# Mutations in a minibinder against a Balneolaceae DUF1579 domain-containing protein

Target, a DUF1579 domain-containing protein from Balneolaceae: MRKIIVTLIILISTVYMNHDVTAQKNLSQHFIGSWQGTGNLMGSEATFDMRWEKELGGQFLKLTFQNSRTPENSSPVTFNAIAMYRPGEKGWTGTWFDVRGISFPLKGQVEGNTLSVDWGRSDTEQGRTVYALQNDGSMIVTDFIQQQGIYTQFAKATYNKK

Starting minibinder: MEEEAQREIAMLFTISQIASEAMLEIDEEAREELRRLIRKFFMGEVSFEESVEEIYEFAKRYGGEGFKELRELLERERRRLRR

The predicted pose of the binder on its target:
């Protein structure tokens, strides 16, 4: 006489349990891929490319980065860099290398869909790069250089995954 | 004020990018000296005008194509700073 009630309870419980199982989001997983961006670099319009890929058997996440602009009365100028990160849920660590022959440490903090990276040492240039993943799947990346405790923005770009 | 600082930073980054190609023409000791001169500006140890002058004096010591482009850019900046 109570068979229908028992069946409903089991079905509701099954749906509730399946609804609670969600894939854990990891900011690094959303970064993986190739991104093309446009924006401002040092007061000029510029193009940007970044590729995030798993490296060394997935132990690291490699960034391959390029930007390009044509300064007034100049040939196009291209900047190239590679970074290697060990990602984490709240903290990323890594090292940056670029075409100037410069390397420096990277310290990233994850907050929501944003990775904020402090870069540099006391004997190198220092700054911050903010990678902000947007709800529409684009990413806004903003770059700052620090001089004597003062941060000055020098780039801002909007990237879309290709 | 903020626009002038951004311009100075942008120009020093342009100088640094051009310098990275010129560095291929010199030995590692000279490369490290040039990196140090550029770094002084970004660390706030020298003004933009001081940085431009120091890098220009360095670049005058070399005759390669990369340093020619670097010298030409620096000469234009030196003229702008004196106007």
């Amino acid at each position: 006489m109570r068979k229908i009630i028992v069946t409903l309870i089991i079905l509701i419980s099954t749906v509730y349990m399946n609804h609670d199982v969600t894939a854990q989001k990891n900011l690094s997983q959303h970064f993986i891929g190739s991104w093309q961006g446009t924006g401002n670099l040092m007061g000029s319009e510029a193009t940007f490319d970044m590729r995030w890929e798993k490296e060394l058997g997935g132990q690291f996440l490699k960034l391959t980065f390029q930007n390009s602009r044509t300064p007034e009365n100049s040939s196009p100028v291209t900047f190239n860099a590679i970074a290697m990160y060990r990602p984490g849920e709240k903290g990323w660590t890594g090292t940056w290398f670029d075409v100037r022959g410069i390397s420096f440490p990277l310290k990233g903090q994850v907050e929501g869909n944003t990775l904020s990276v402090d870069w540099g040492r006391s004997d190198t240039e220092q700054g911050r790069t903010v990678y902000a993943l947007q709800n529409d799947g684009s990413m806004i990346v903003t770059d700052f250089i620090q001089q004597q405790g003062i941060y000055t923005q020098f780039a801002k770009a909007t990237y879309n995954k290709k | 004020m903020e626009e002038e600082a951004q311009r100075e930073i942008a120009m020093l980054f342009t100088i640094s990018q051009i310098a990275s190609e010129a560095m291929l023409e010199i030995d590692e000791e000279a490369r490290e000296e040039l990196r140090r001169l550029i770094r002084k500006f970004f660390m706030g140890e020298v003004s933009f005008e001081e940085s431009v002058e120091e890098i220009y004096e360095f670049a005058k010591r070399y005759g390669g194509e990369g340093f020619k482009e670097l010298r030409e850019l620096l000469e234009r900046e030196r003229r702008r700073l004196r106007r």

All structures and binding effects described here were predicted, and none were measured.

## Phenylalanine 13 to tyrosine

Changing binder phenylalanine 13 to tyrosine left the modelled interface essentially unchanged, so the starting design remained the reference. On the first helix, Phe13 had rested against target Met42. Tyr13 instead met target Leu41, Phe79 and Phe154 and hydrogen-bonded to Asn67, an exchange that brought no net benefit.

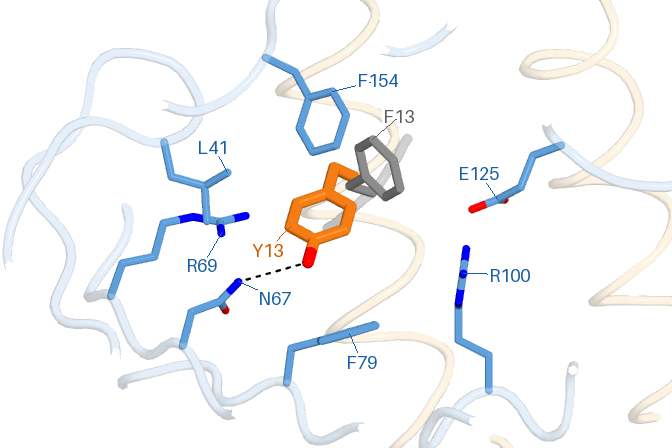
Phenylalanine 13 (gray) to tyrosine (orange), with target residues in blue, including Leu41, Asn67, Phe79 and Phe154. In every panel, a dashed line is a polar contact in that particular model; the discussion ignores those that don't recur across predictions.

## Serine 16 to arginine

The modelled interface deteriorated sharply with arginine in place of serine 16, and the mutant could not be placed reliably. This first-helix serine had only grazed target Arg100. A long, positive side chain may have crowded or repelled that arginine.

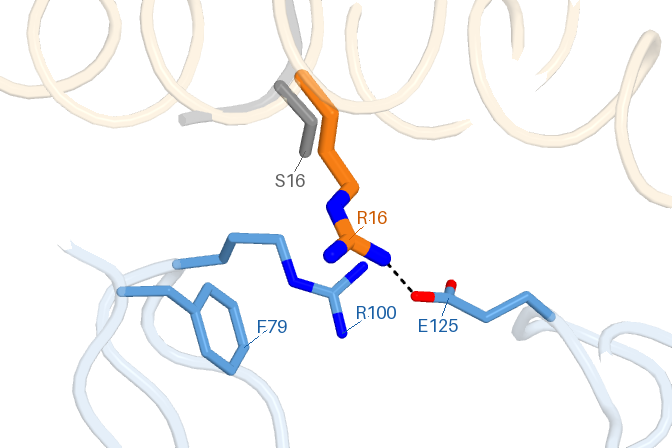
Serine 16 to arginine, with target Phe79, Arg100 and Glu125.

## Isoleucine 9 to serine

Mutating isoleucine 9 to serine also caused a large deterioration, leaving no dependable binding model. From the first helix, Ile9 had lain against target Ile145 and Thr152. Serine was probably too small and polar to cover this largely hydrophobic patch.

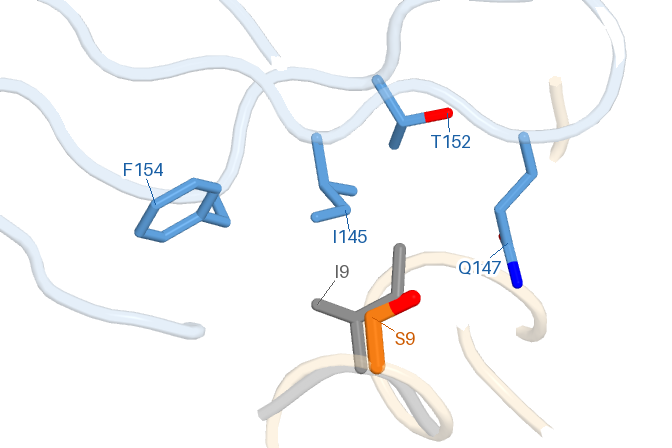
Isoleucine 9 to serine, with target Ile145, Thr152 and Phe154.

## Arginine 39 to asparagine

With arginine 39 changed to asparagine, the modelled interface improved, and this mutant became the reference. The second-helix position kept its hydrogen bond to the backbone of target Asp123 but left Thr124. Elsewhere, binder Arg7 gained a salt bridge to target Glu72, and binder Gln6 reached target Phe154, while contacts with target Val77 and Gly101 lapsed. The shorter side chain may have made the same backbone bond with less flexibility to give up.

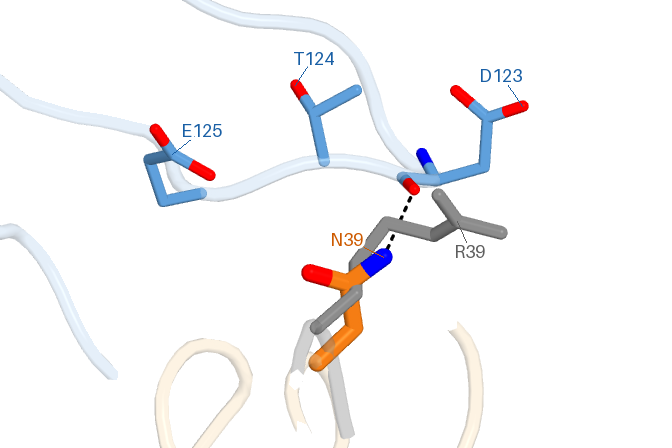
Arginine 39 to asparagine, with target Asp123, Thr124 and Glu125.

## Isoleucine 9 to leucine, phenylalanine 13 to tyrosine, methionine 23 to glutamate and methionine 43 to arginine

The mutant combining Leu9, Tyr13, Glu23 and Arg43 improved the modelled interface and replaced the reference. Leu9 stayed on target Ile145 and Phe154 and traded Thr152 for Met42. Tyr13 also settled against target Met42, whereas Phe13 had by then been touching target Arg100, Glu125, Ile145 and Phe154. Binder position 23 had no lasting contact in either form.

On the second helix, Arg43 kept the methionine's contact with target Asp123 and added a hydrogen bond to that residue's backbone, while its own backbone bonded to target Gln148. No single mutation could be credited, and Tyr13 alone had been neutral in the starting design.

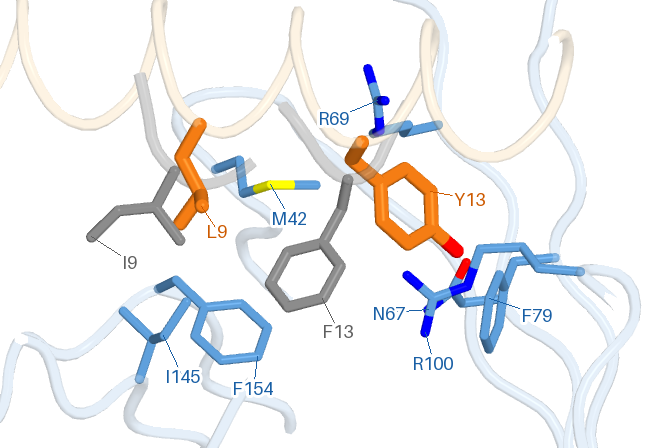
Isoleucine 9 to leucine and phenylalanine 13 to tyrosine, with target Met42, Phe79, Ile145 and Phe154.

## Alanine 10 to valine

Replacing alanine 10 with valine made the modelled interface deteriorate severely. Ala10, on the first helix, had sat against target Met42 with its backbone hydrogen-bonded to target Arg69. Val10 added contact with target Leu41 but lost that bond, and binder Leu9 and Tyr13 came off target Met42. The extra bulk probably disturbed a close fit.

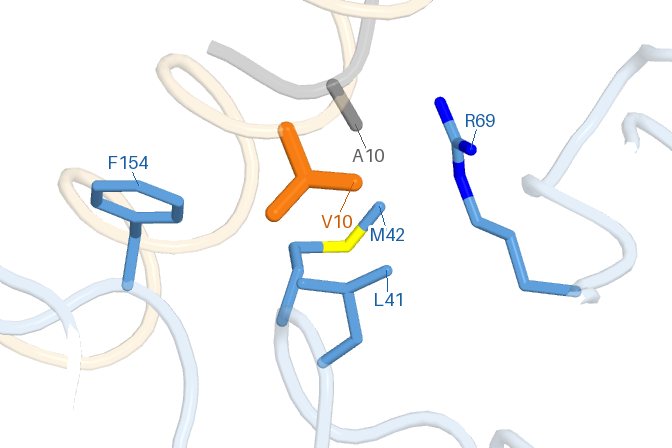
Alanine 10 to valine, with target Leu41, Met42 and Arg69.

## Glutamine 6 to tryptophan, threonine 14 to histidine, glutamate 23 to tyrosine and glycine 44 to alanine

A large deterioration followed the joint introduction of Trp6, His14, Tyr23 and Ala44. On the first helix, Trp6 covered target Met42 and Gly43 but lacked the glutamine's hydrogen bond to the backbone of target Gln153. His14 lost the threonine's bond to target Arg69, and Tyr23 merely brushed target Arg100. Ala44, in the loop after the second helix, leaned on target Gln147. The lost polar bonds may have mattered, but the mutations' effects could not be separated.

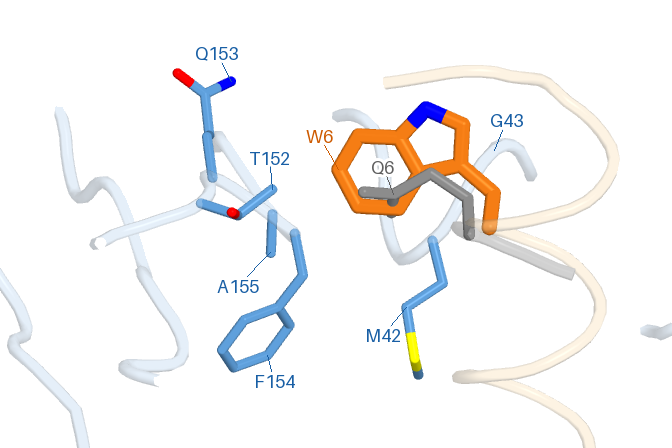
Glutamine 6 to tryptophan, with target Met42, Gly43 and Gln153.

## Arginine 35 to glutamine

The mutation of arginine 35 to glutamine brought a steep deterioration in the modelled interface. This second-helix arginine had only skimmed target Arg100 and Gly101, and Gln35 touched target Ile102 instead. The local contacts did not explain so large an effect. It may have been indirect, since hydrogen bonds from binder Ser16 to target Arg100 and from the binder's Phe42 backbone to target Gln147 disappeared.

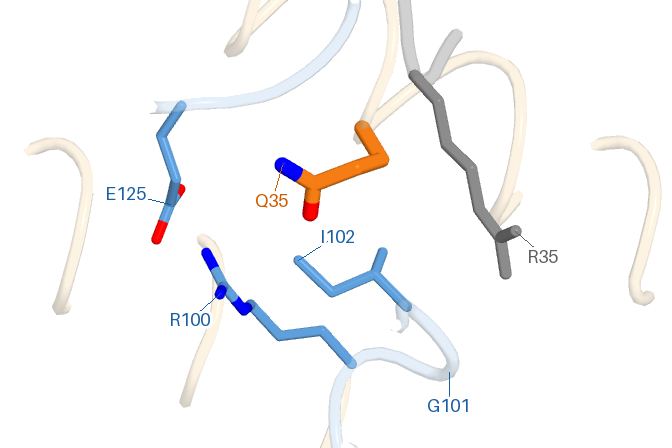
Arginine 35 to glutamine, with target Arg100, Gly101 and Ile102.

## Serine 20 to glutamate

When serine 20 became glutamate, the modelled interface deteriorated greatly and the binder's placement was uncertain. Ser20 had nestled against target Arg100 from the first helix. Although glutamate can pair with arginine, there may have been too little room for it here.

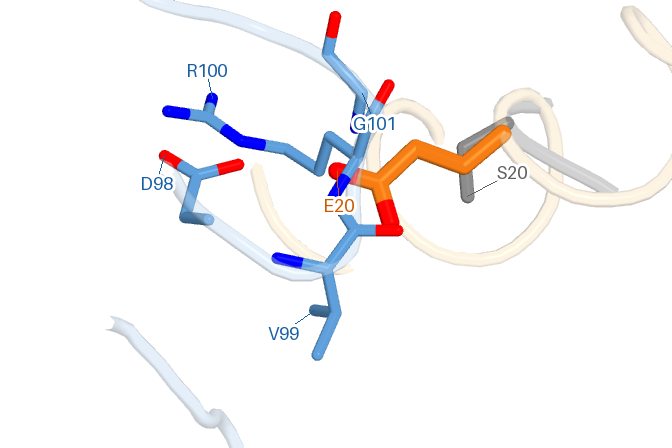
Serine 20 to glutamate, laid onto the earlier design's pose, with target Asp98, Val99 and Arg100.

## Leucine 9 to tryptophan, alanine 10 to tryptophan, serine 20 to leucine and arginine 43 to histidine

Together, Trp9, Trp10, Leu20 and His43 produced a marked deterioration, and the binder shifted on the target. Trp9 kept the leucine's partners and hydrogen-bonded to target Glu125, but Trp10 lost the backbone bond to target Arg69. Leu20 lay against target Val99 instead of Arg100, and His43 lost the arginine's bonds to target Asp123 and Gln148. The added bulk plausibly displaced the first helix, though no mutation was isolated.

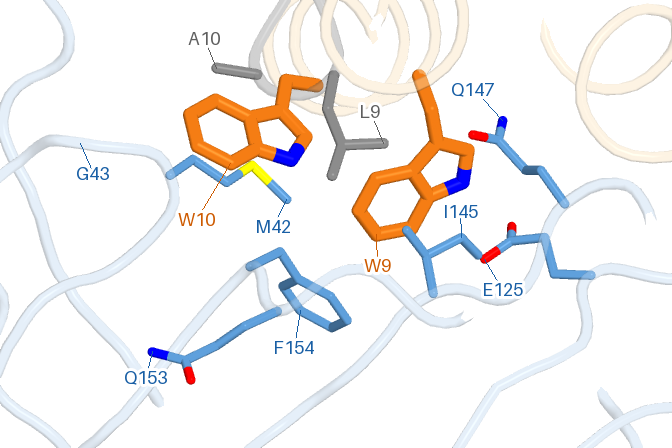
Leucine 9 and alanine 10 to tryptophan, with target Met42, Glu125, Ile145 and Phe154.

## Alanine 10 to methionine

The modelled interface deteriorated heavily on changing alanine 10 to methionine. Met10 touched target Leu41, Met42 and Arg69, yet its backbone no longer bonded to Arg69, and binder Leu9 left target Phe154. A flexible, unbranched side chain fared poorly just as valine had, which suggested that size was the problem.

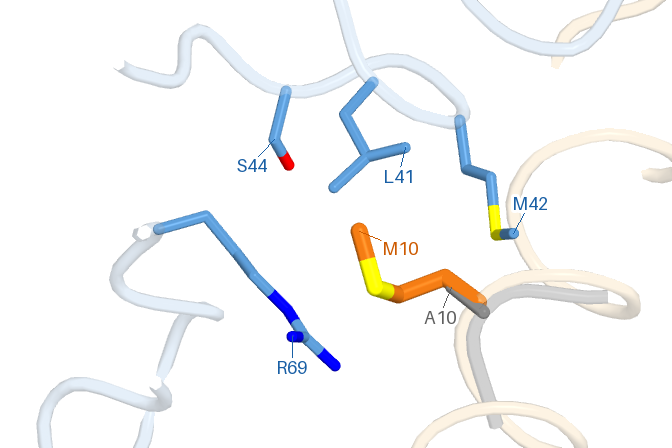
Alanine 10 to methionine, with target Leu41, Met42 and Arg69.

## Arginine 43 to tyrosine

Substituting tyrosine for arginine 43 caused the modelled interface to deteriorate. Tyr43 lay along target Ser122, Asp123 and Thr124 and hydrogen-bonded to their backbone, while the bond to target Gln148 passed to binder Gly44. These broader contacts did not account for the decline. Arginine's positive charge may have been the better match for this acidic loop.

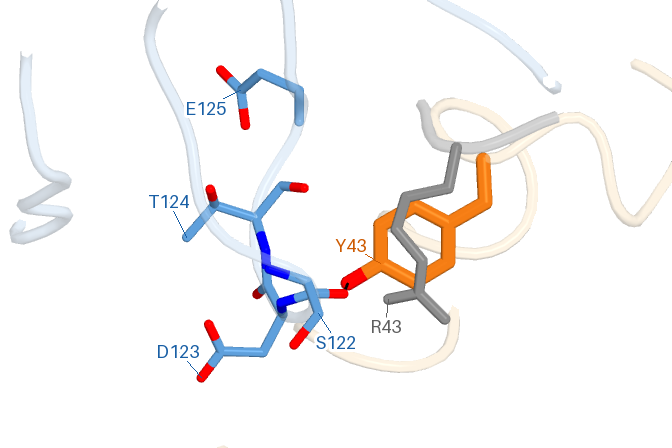
Arginine 43 to tyrosine, with target Ser122, Asp123 and Thr124.

## Glycine 44 to lysine

Turning glycine 44 into lysine led to a major deterioration. Lys44 pressed against target Gln147 and Gln148, which the glycine had hardly reached. However, binder Phe41 lost its backbone bond to target Gln147, and binder Arg43 lost its bond to target Asp123. The loop may have needed glycine's backbone freedom to position these neighbours.

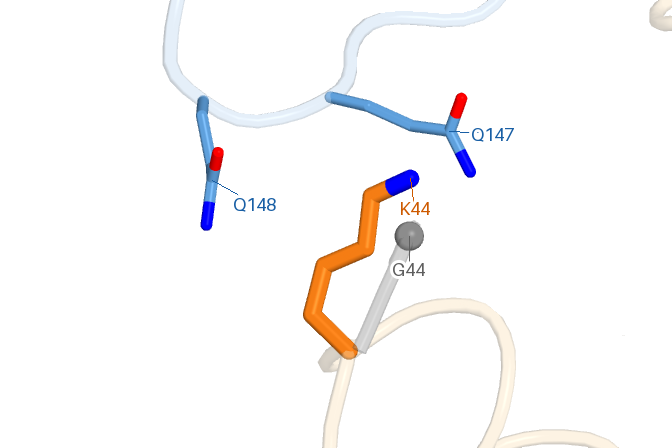
Glycine 44 to lysine, with target Gln147 and Gln148.

## Phenylalanine 42 to tyrosine

With tyrosine replacing phenylalanine 42, the modelled interface deteriorated drastically and no trustworthy complex emerged. Near the end of the second helix, Phe42 had contacted target Glu125 and Ile145 and bonded through its backbone to target Gln147. The added hydroxyl may have lacked space or a polar partner.

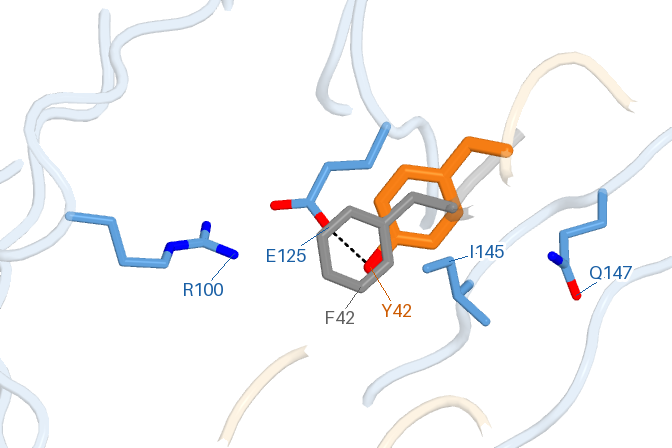
Phenylalanine 42 to tyrosine, with target Glu125, Ile145 and Gln147.

## Phenylalanine 42 to threonine

Changing phenylalanine 42 to threonine likewise gave a severe deterioration and an unreliable placement. Threonine probably could not fill the ring's space beside target Glu125 and Ile145. Taken with the tyrosine mutant, this suggested a site with narrow requirements for shape and polarity.

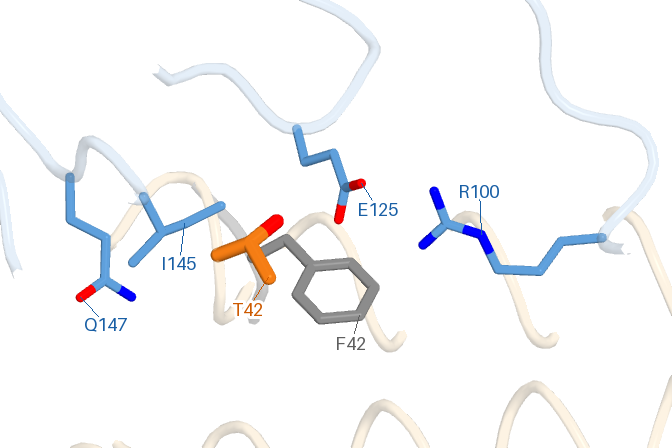
Phenylalanine 42 to threonine, with target Glu125, Ile145 and Gln147.

## Glutamate 2 to serine

The modelled interface improved when glutamate 2 became serine, and the mutant was carried forward as the reference. At the binder's N-terminus, Glu2 had only grazed target Thr152, and Ser2 made no persistent contact. Binder Met1 now rested on target Thr152, while binder Gln6 gained target Gly43 and gave up its bond to target Gln153. The benefit seemed indirect, perhaps from a resettling of the terminus.

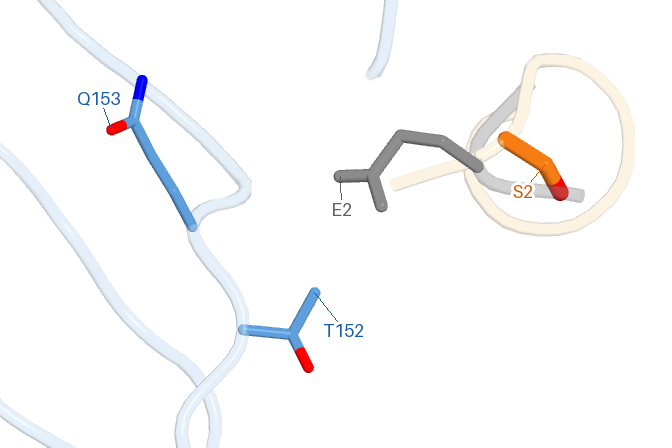
Glutamate 2 to serine, with target Thr152 and Gln153.

## Leucine 9 to phenylalanine, glutamine 17 to valine, asparagine 39 to histidine and glycine 44 to aspartate

Combining Phe9, Val17, His39 and Asp44 made the modelled interface deteriorate greatly. Phe9 and His39 kept their predecessors' contacts, and Asp44 hydrogen-bonded to target Gln148. On the first helix, Val17 touched only target Val77, whereas Gln17 had bonded to the backbone of target Thr78 and lain against Val99 and Arg100. Binder Tyr13 also lost a hydrogen bond to target Glu125. Losing Gln17 or Gly44 could have been responsible, but neither mutation was tested alone.

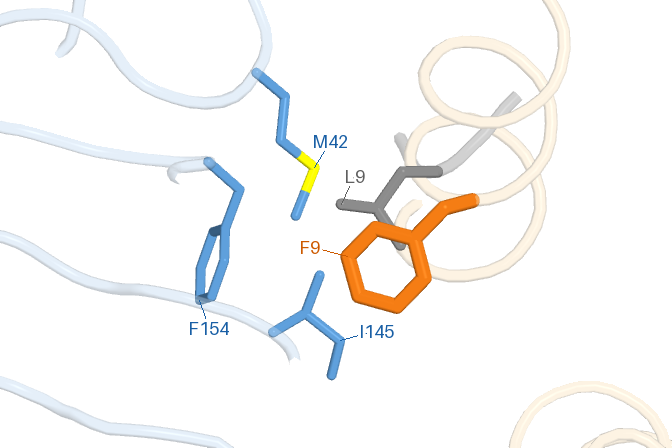
Leucine 9 to phenylalanine, with target Met42, Ile145 and Phe154.

## Alanine 10 to lysine

Mutating alanine 10 to lysine resulted in a large deterioration, with no convincing bound arrangement. Like the other replacements, lysine was probably too big for the alanine's place against target Met42, and its charge may also have been repelled by target Arg69.

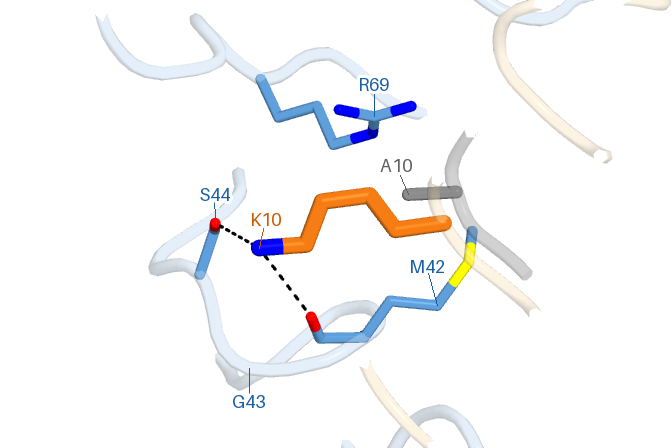
Alanine 10 to lysine, with target Met42, Gly43 and Arg69.

## What the predictions favored

The best design was the Ser2 mutant, which also carried Leu9, Tyr13, Glu23, Asn39 and Arg43. Its interface was confidently modelled and greatly improved over the start.

Final minibinder: MSEEAQRELAMLYTISQIASEAELEIDEEAREELRRLINKFFRGEVSFEESVEEIYEFAKRYGGEGFKELRELLERERRRLRR

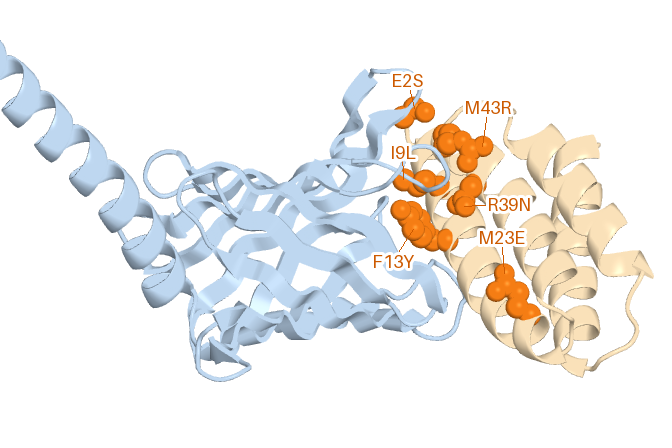
The whole final complex, with the target pale blue, the binder pale orange and side chains that differ from the start as orange spheres.

On the first helix, the predictions favored an aliphatic residue at binder position 9, finally leucine, against target Met42, Ile145 and Phe154. Beside it they favored alanine at 10, whose backbone bonded to target Arg69. Either aromatic residue tried at 13 was tolerated, and the small serines at 16 and 20 suited target Arg100. Binder Thr14 and Gln17 bonded to target Arg69 and Thr78, though neither was tested alone. Serine was preferred to glutamate at position 2.

On the second helix, the predictions favored Phe42 beside target Glu125, with the backbones of binder Phe41 and Phe42 bonding to target Gln147. Binder Asn39 and Arg43 addressed the target loop's backbone, finally at Asp123 and Ser122. Binder Arg35 and Gly44 were worth keeping despite their faint direct contacts.

The changes to avoid were enlarging binder positions 10, 16, 20 or 44, putting a small polar residue at 9, and replacing Phe42, even with tyrosine. Extra side-chain contact often accompanied a poorer prediction when existing hydrogen bonds were lost with it.